# A nanobody against a carrier domain-containing protein

The target is a carrier domain-containing protein from Kibdelosporangium phytohabitans.

Target sequence: MTETLDKRVVTETVAATARMICAEQPDVPEPNSVADLDSFSMVQIILELENIYHVRLLESLEEFDGAEFSELADIIVESAARNQNMG

Starting nanobody sequence: QVQLQESGGGLVQPGGSLRLSCAASGFTAVVFAMGWFRQAPGKEREFVAASKILDGATNYADSVKGRFTISTDNAKNTVYLQMNSLNSGDTAVYYCAASRRLFGVPDGPEQYKYWGQGTQVTVSS

Computed backbone of the complex, before any changes:
């Protein structure tokens, strides 16, 4: 059984996860992009996405230059593909 | 991208105290450490102190240990440097810096991507 991640679905999950995490915190506005996040929310969102997709994402934050949820989704799709190759 | 604004510099007598502030704004989602460097005339920029945003771990240069204390207000994306027992060797332009390094408390200037414009601290009798 092979499951290939759909970038559109992953992007929607990233956005939903970001909204959920931010909504749980007082005085944190609803985010429209990665650029709207503070660093605490960013790490919490990344850790939740790691649990959802069974990938490692934290080390990618040092090189992440995107502002959009879809750009974070690209990293997830790429990381999941690498895990499949490693078996 | 990330903008850093220092404040709190000035003229102070030996043995006196100052508190520097640095506020970060912009794309702070990728800022995981903030710290201070300083540069005296004719000298290279040197590390002073830094703190990890997420866990509060700190690192201090030996020359300032026990006299300087770094702290953060994460709700305001702000780092502070409390400088006590100042002496003439502390005279410098102090620069706030921000790092994307998630792990460790970086002490090299090459590990900091974003820099403020600096605030002058002068210790003079």
């Amino acid at each position: 059984m092979t499951e290939t991640l759909d970038k559109r679905v992953v992007t929607e999950t990233v956005a939903a996860t970001a909204r959920m995490i931010c909504a749980e915190q007082p005085d944190v506005p609803e985010p429209n992009s990665v650029a709207d996040l503070d660093s605490f929310s960013m790490v919490q969102i990344i850790l939740e996405l790691e649990n959802i997709y069974h990938v490692r994402l934290l080390e990618s934050l040092e090189e992440f230059d995107g502002a959009e949820f879809s750009e974070l989704a690209d990293i997830i799709v790429e990381s999941a593909a690498r895990n499949q190759n490693m078996g | 991208q990330v903008q850093l604004q220092e404040s709190g510099g000035g003229l102070v007598q030996p043995g006196g105290s100052l508190r520097l502030s640095c506020a970060a704004s912009g794309f702070t989602a990728v800022v995981f450490a903030m710290g201070w460097f300083r540069q005296a005339p004719g000298k290279e920029r040197e590390f002073v102190a830094a703190s990890k945003i997420l866990d509060g771990a700190t690192n201090y240069a030996d020359s300032v240990k026990g006299r300087f204390t770094i702290s953060t207000d994460n709700a305001k994306n702000t780092v502070y440097l409390q400088m006590n027992s100042l002496n003439s060797g502390d005279t410098a332009v102090y620069y706030c810096a921000a790092s994307r390094r998630l792990f460790g408390v970086p002490d090299g200037p090459e590990q900091y991507k974003y820099w403020g414009q600096g605030t002058q601290v002068t210790v003079s009798s």

The structures and binding effects described here, however plausible, are computed rather than measured.

## CDR1, CDR2 and the start of CDR3

Q: What does I53N (numbered sequentially along the chain) do to affinity for the target?

A: It leaves predicted affinity about unchanged. In CDR2, Ile53 only grazes target Ser39 and Phe40, and Asn53 grazes Ser39, so there seems little packing to lose. The template, meaning the best design so far, remains the starting nanobody.

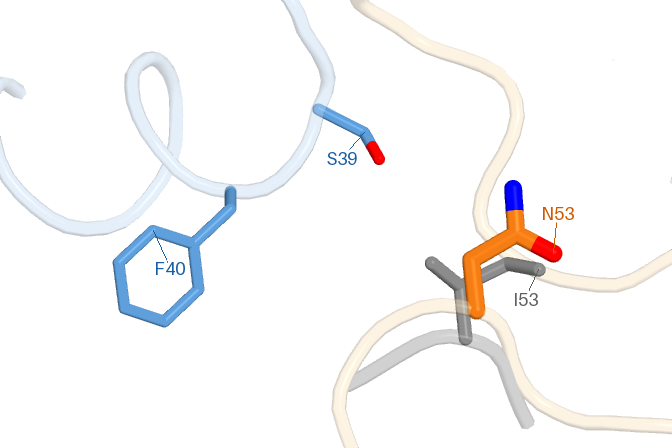
I53N, with the old side chain gray, the new one orange, and target Ser39 and Phe40 blue. Dashes in these pictures mark polar contacts in a single prediction; some don't hold up in repeat predictions, and the text doesn't count them.

Q: Is T28V+F32I beneficial, detrimental or neutral?

A: Strongly detrimental, by prediction. In CDR1, Thr28 brushes target Leu37 and Ser39, while Phe32 rests against target Ser39, Val43 and Leu61. The candidate cannot be placed reliably on the target. Losing the ring may matter, but the two substitutions are not separated here.

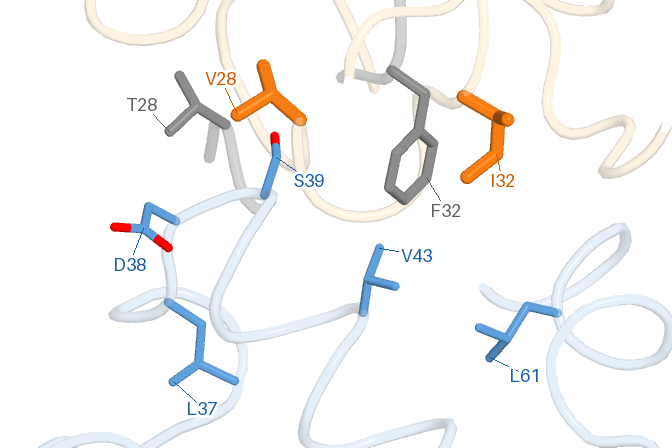
T28V+F32I near target Leu37, Ser39, Val43 and Leu61.

Q: How does T28E stack up against the template on binding?

A: Far behind it in the model. Threonine's light contact with target Leu37 and Ser39 gives way to an uncertain binding position. The new negative charge may sit poorly near target Asp36 and Asp38, or the loop's shape may depend on threonine.

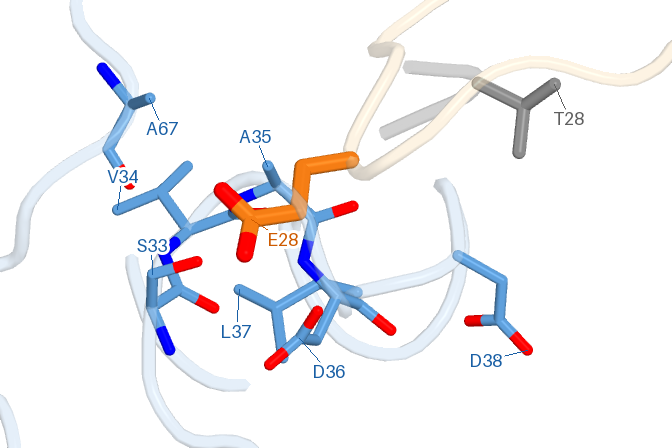
T28E overlaid on the template's pose, near target Asp36, Leu37 and Asp38.

Q: What does R100Q do to affinity?

A: It raises predicted affinity, and this candidate becomes the template. In CDR3, Arg100 hydrogen-bonds to the backbone of target Leu61, Glu62 and Phe64, lies against Glu62 and forms a salt bridge with Asp65. Glutamine keeps everything except the salt bridge, and binder Val30 gains contact with target Met42. Backbone hydrogen bonding apparently matters more here than charge.

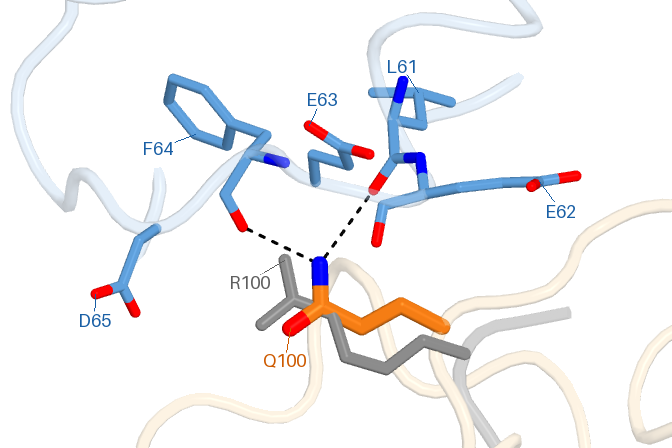
R100Q beside target Leu61, Glu62, Phe64 and Asp65.

Q: Which label fits F32Y: beneficial, detrimental or neutral?

A: Detrimental, with a large predicted loss. Phe32 nestles against target Ser39, Val43 and Leu61, whereas tyrosine yields no dependable complex. Its added hydroxyl may lack room or a partner in this largely nonpolar spot.

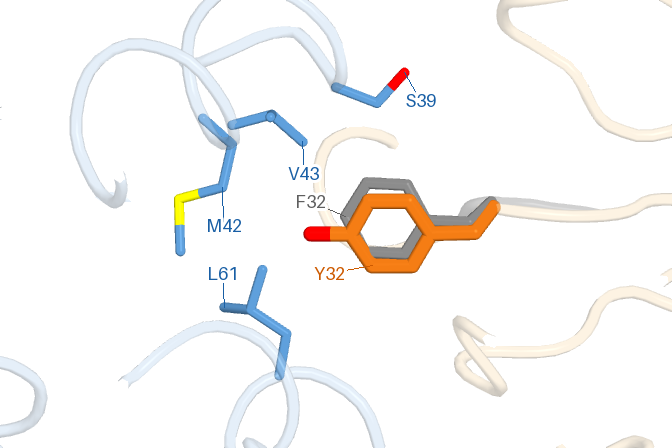
F32Y overlaid on the template's pose, with target Ser39, Met42, Val43 and Leu61.

Q: How does I53D compare with the template?

A: Its predicted binding is far behind. Ile53 only skims target Ser39, yet aspartate leaves the binder's placement unresolved. Since similarly sized asparagine is tolerated in the starting design, the likely problem is negative charge near an acidic target.

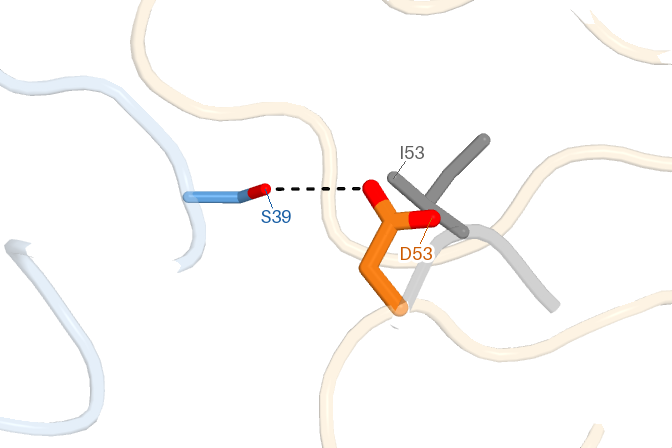
I53D beside target Ser39.

Q: What happens to affinity with L54Y?

A: It is predicted to fall sharply. Leu54 in CDR2 lies against target Ser39 and Phe40, and no convincing arrangement emerges with tyrosine. The larger, more polar side chain may not fit leucine's space.

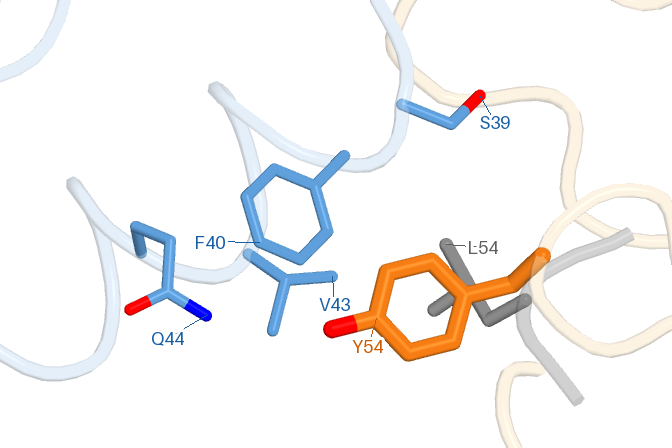
L54Y near target Ser39, Phe40, Val43 and Gln44.

Q: Does F32L count as beneficial, detrimental or neutral?

A: Heavily detrimental in the prediction. Without the ring against target Ser39, Val43 and Leu61, the binder finds no well-defined position. Leucine is also hydrophobic, so the site seems to need phenylalanine's particular size and flat shape.

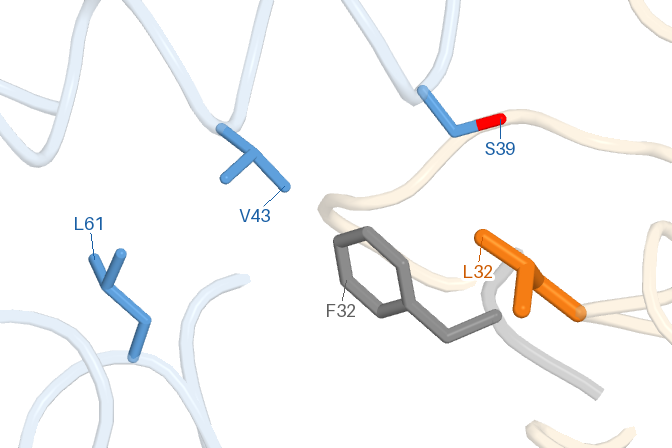
F32L with target Ser39, Val43 and Leu61.

## In and around the contact patch

Q: Where does A33S+R101Y stand against the template?

A: Behind it on predicted binding. Binder position 33 has no consistent target contact either way, and Tyr101 in CDR3 leans on target Glu62 as Arg101 does. Binder Phe27 and Val30 lose their contacts with target Phe64 and Met42 respectively, suggesting a shift in how CDR1 sits.

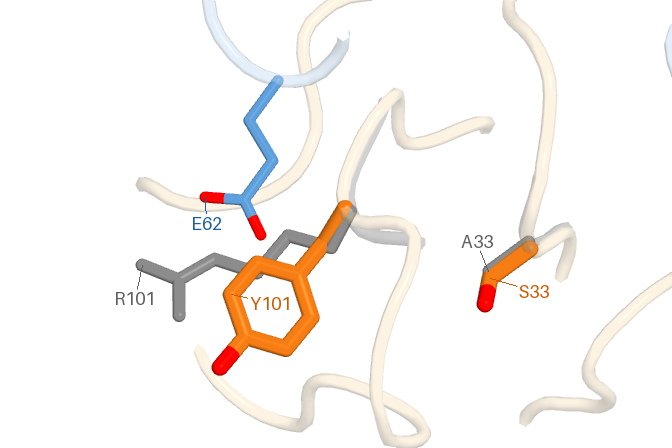
A33S+R101Y with target Glu62.

Q: What does L54D do to affinity?

A: It greatly lowers predicted affinity. Leucine's packing against target Ser39 and Phe40 gives way to an ill-defined complex. A short, charged side chain is probably a poor partner for Phe40. Together with L54Y, this suggests a preference for a medium-sized nonpolar residue.

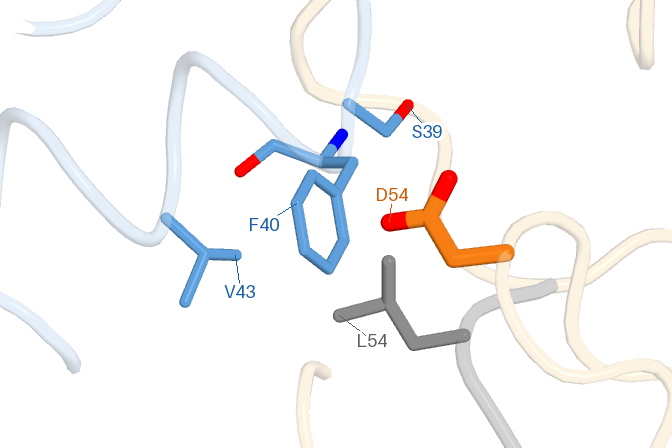
L54D near target Ser39, Phe40 and Val43.

Q: Is A57S+R101Y beneficial, detrimental or neutral?

A: Detrimental, as modelled. Neither residue at CDR2 position 57 steadily touches the target. Binder Tyr101 keeps the contact with target Glu62, while binder Val30 again loses target Met42. R101Y is the common suspect in both pairs, though it is never tested alone.

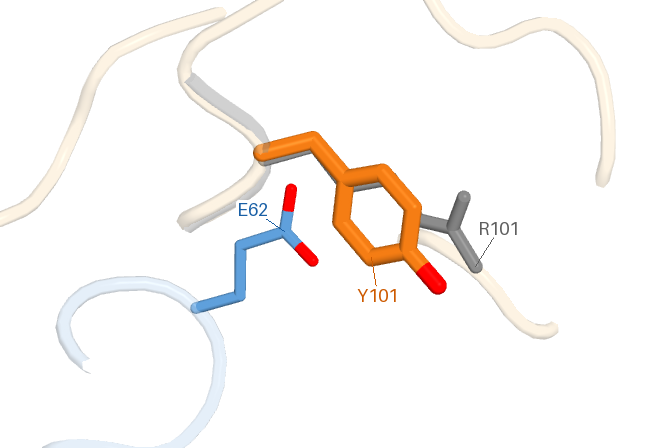
R101Y beside target Glu62.

Q: How does V30L+K52I stack up against the template?

A: Ahead of it on predicted binding, so both substitutions join the template. In CDR1, Leu30 keeps valine's contact with target Met42 and also reaches Phe64. Binder position 52 has no lasting contact before or after.

Binder Phe27 trades target Phe64 for Ala67, and binder Ala29 and Leu102 gain target Val34 and Leu61 respectively, while binder Leu54 loses target Ser39. The longer leucine plausibly fills a hydrophobic gap, but K52I may contribute too.

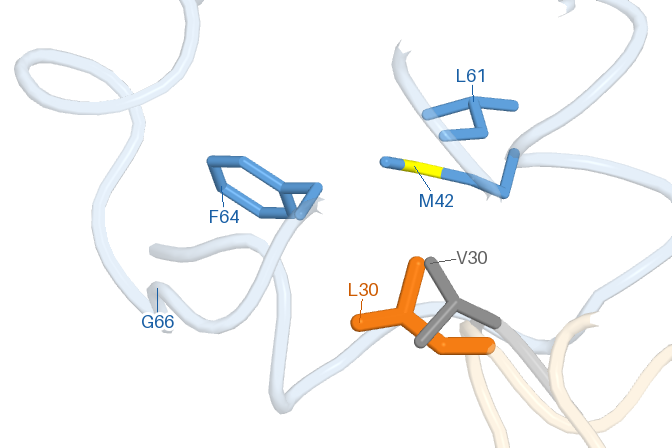
V30L with target Met42, Leu61, Phe64 and Gly66.

## CDR3 along the target's helix, and the middle of CDR1

Q: How does F103Y affect affinity?

A: It lowers predicted affinity. Binder Phe103 lies against target Leu58 and Glu59, and its backbone hydrogen-bonds to Glu62. Tyr103 merely brushes Glu59 and Glu62, perhaps because accommodating the hydroxyl displaces the ring.

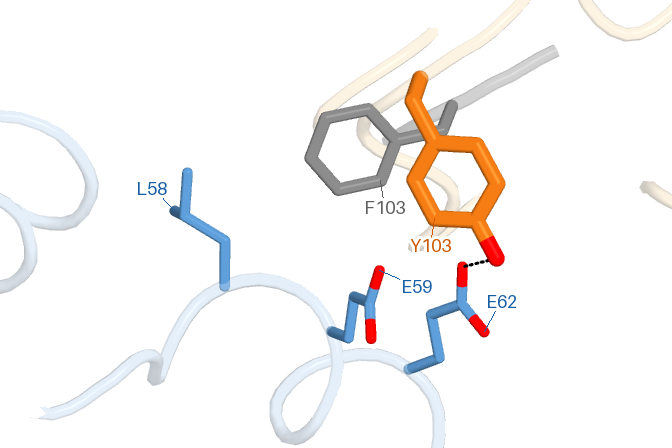
F103Y beside target Leu58, Glu59 and Glu62.

Q: Which label suits G104E: beneficial, detrimental or neutral?

A: Beneficial in the prediction, and it is carried into the template. Neither glycine nor glutamate here contacts the target consistently, although neighboring Phe103 gains packing against target Glu62. Replacing flexible glycine might steady the loop, but direct contacts do not explain the gain.

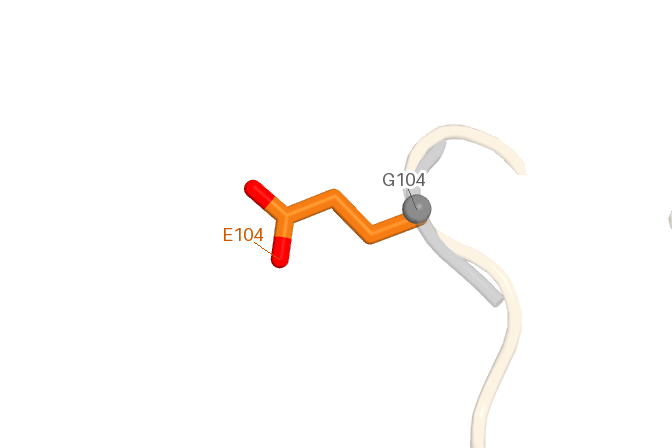
G104E, with no target residue close enough to draw.

Q: How does L102A compare with the template?

A: Far behind on computed binding. Binder Leu102 presses against target Leu61 and Glu62 and makes a backbone hydrogen bond to Glu62, whereas alanine only grazes Leu58. Binder Phe103 also loses its packing and hydrogen bond with Glu62, so leucine probably anchors the loop. Binder Arg101 gains contact with Glu62 and binder Lys113 forms a salt bridge with target Asp65, without making up the loss.

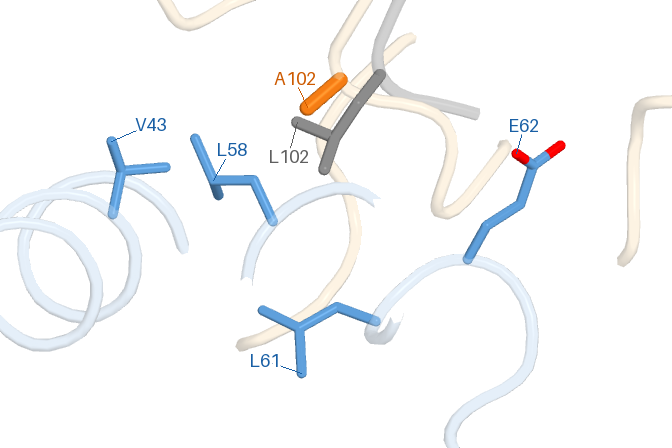
L102A near target Val43, Leu58, Leu61 and Glu62.

Q: What does A29F do to affinity?

A: It lowers predicted affinity steeply. In CDR1, Ala29 fits against target Val34 and Leu37, with a backbone-to-backbone hydrogen bond to Leu37. Phenylalanine additionally reaches target Ala35 and Met42 but loses that bond. Binder Phe27 loses target Val34 and Ala35, and binder Leu102 loses its packing on target Glu62. The bulk seems to push CDR1 out of place.

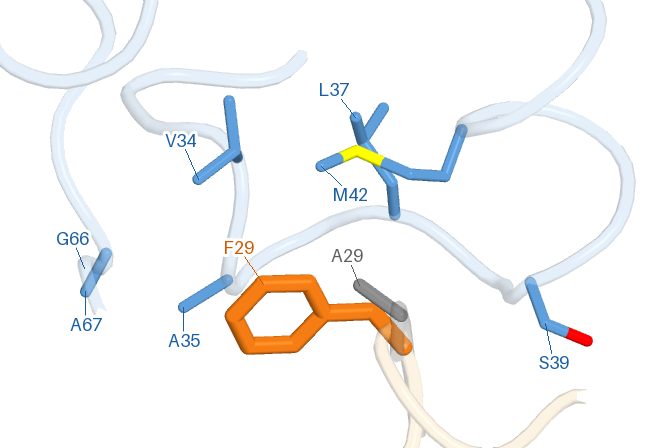
A29F with target Val34, Ala35, Leu37 and Met42.

Q: Is F103N beneficial, detrimental or neutral?

A: Severely detrimental, as computed. Binder Phe103 covers target Leu58, Glu59 and Glu62, while asparagine hardly reaches Glu62. The backbone hydrogen bonds from binder positions 102 and 103 to Glu62 disappear, as does Leu102's packing there, although binder Gln100 gains a bond to Glu62's backbone. As with F103Y, the result suggests that a nonpolar ring holds this stretch in place.

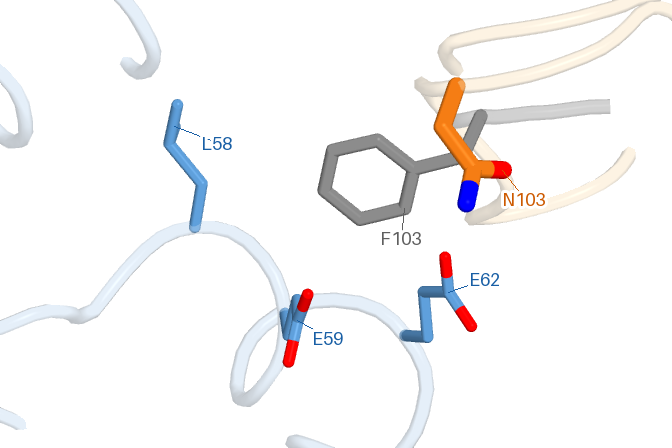
F103N beside target Leu58, Glu59 and Glu62.

Q: Where does L30I+L102N stand against the template?

A: Far behind in predicted binding. In the template, Leu30 meets target Phe64, and Leu102 engages target Leu61 and Glu62. The candidate has no trustworthy bound arrangement. A polar residue at 102 probably weakens that anchor, consistent with L102A, but isoleucine's different branching at 30 could also matter.

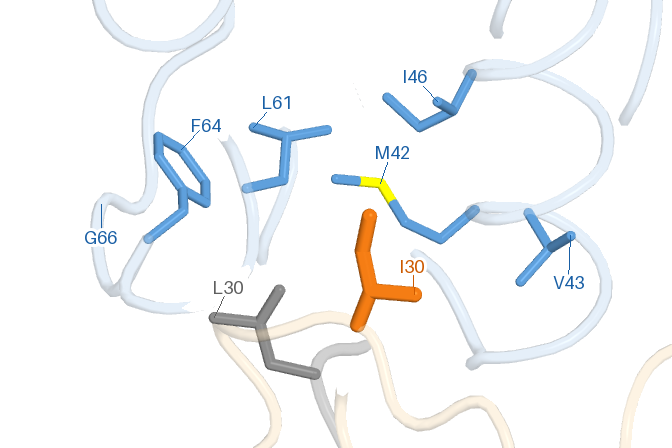
L30I near target Met42, Ile46, Leu61 and Phe64.

## The whole interface

The best design carries V30L+K52I+R100Q+G104E. It is predicted to bind far better than the starting nanobody, with moderate confidence in the modelled interface.

Final sequence: QVQLQESGGGLVQPGGSLRLSCAASGFTALVFAMGWFRQAPGKEREFVAASIILDGATNYADSVKGRFTISTDNAKNTVYLQMNSLNSGDTAVYYCAASQRLFEVPDGPEQYKYWGQGTQVTVSS

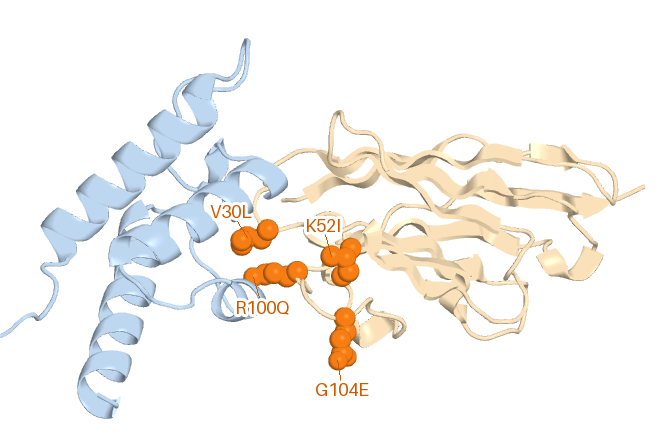
The final complex, with the target pale blue, the binder pale orange and the changed side chains as orange spheres.

The predictions favor closely fitted nonpolar side chains supported by backbone hydrogen bonds. In CDR1, that means Phe27 against target Val34, Ala35 and Ala67, a small Ala29 bonded to target Leu37's backbone, and Phe32 against target Ser39, Val43 and Leu61. Binder Leu30, introduced alongside Ile52, reaches target Phe64, and binder Val31's backbone bonds to target Ser39. In CDR2, the preference at 54 is for leucine, which ends up against target Val43.

In CDR3, the predictions favor neutral Gln100 for bonding to the target backbone, Leu102 and Phe103 along the target helix from Leu58 to Glu62, and glutamate over glycine at 104.

They disfavor acidic residues at binder positions 28, 53 and 54, a bulky ring at 29, tyrosine at 32, 54, 103 and possibly 101, and smaller side chains at 32, 102 and 103.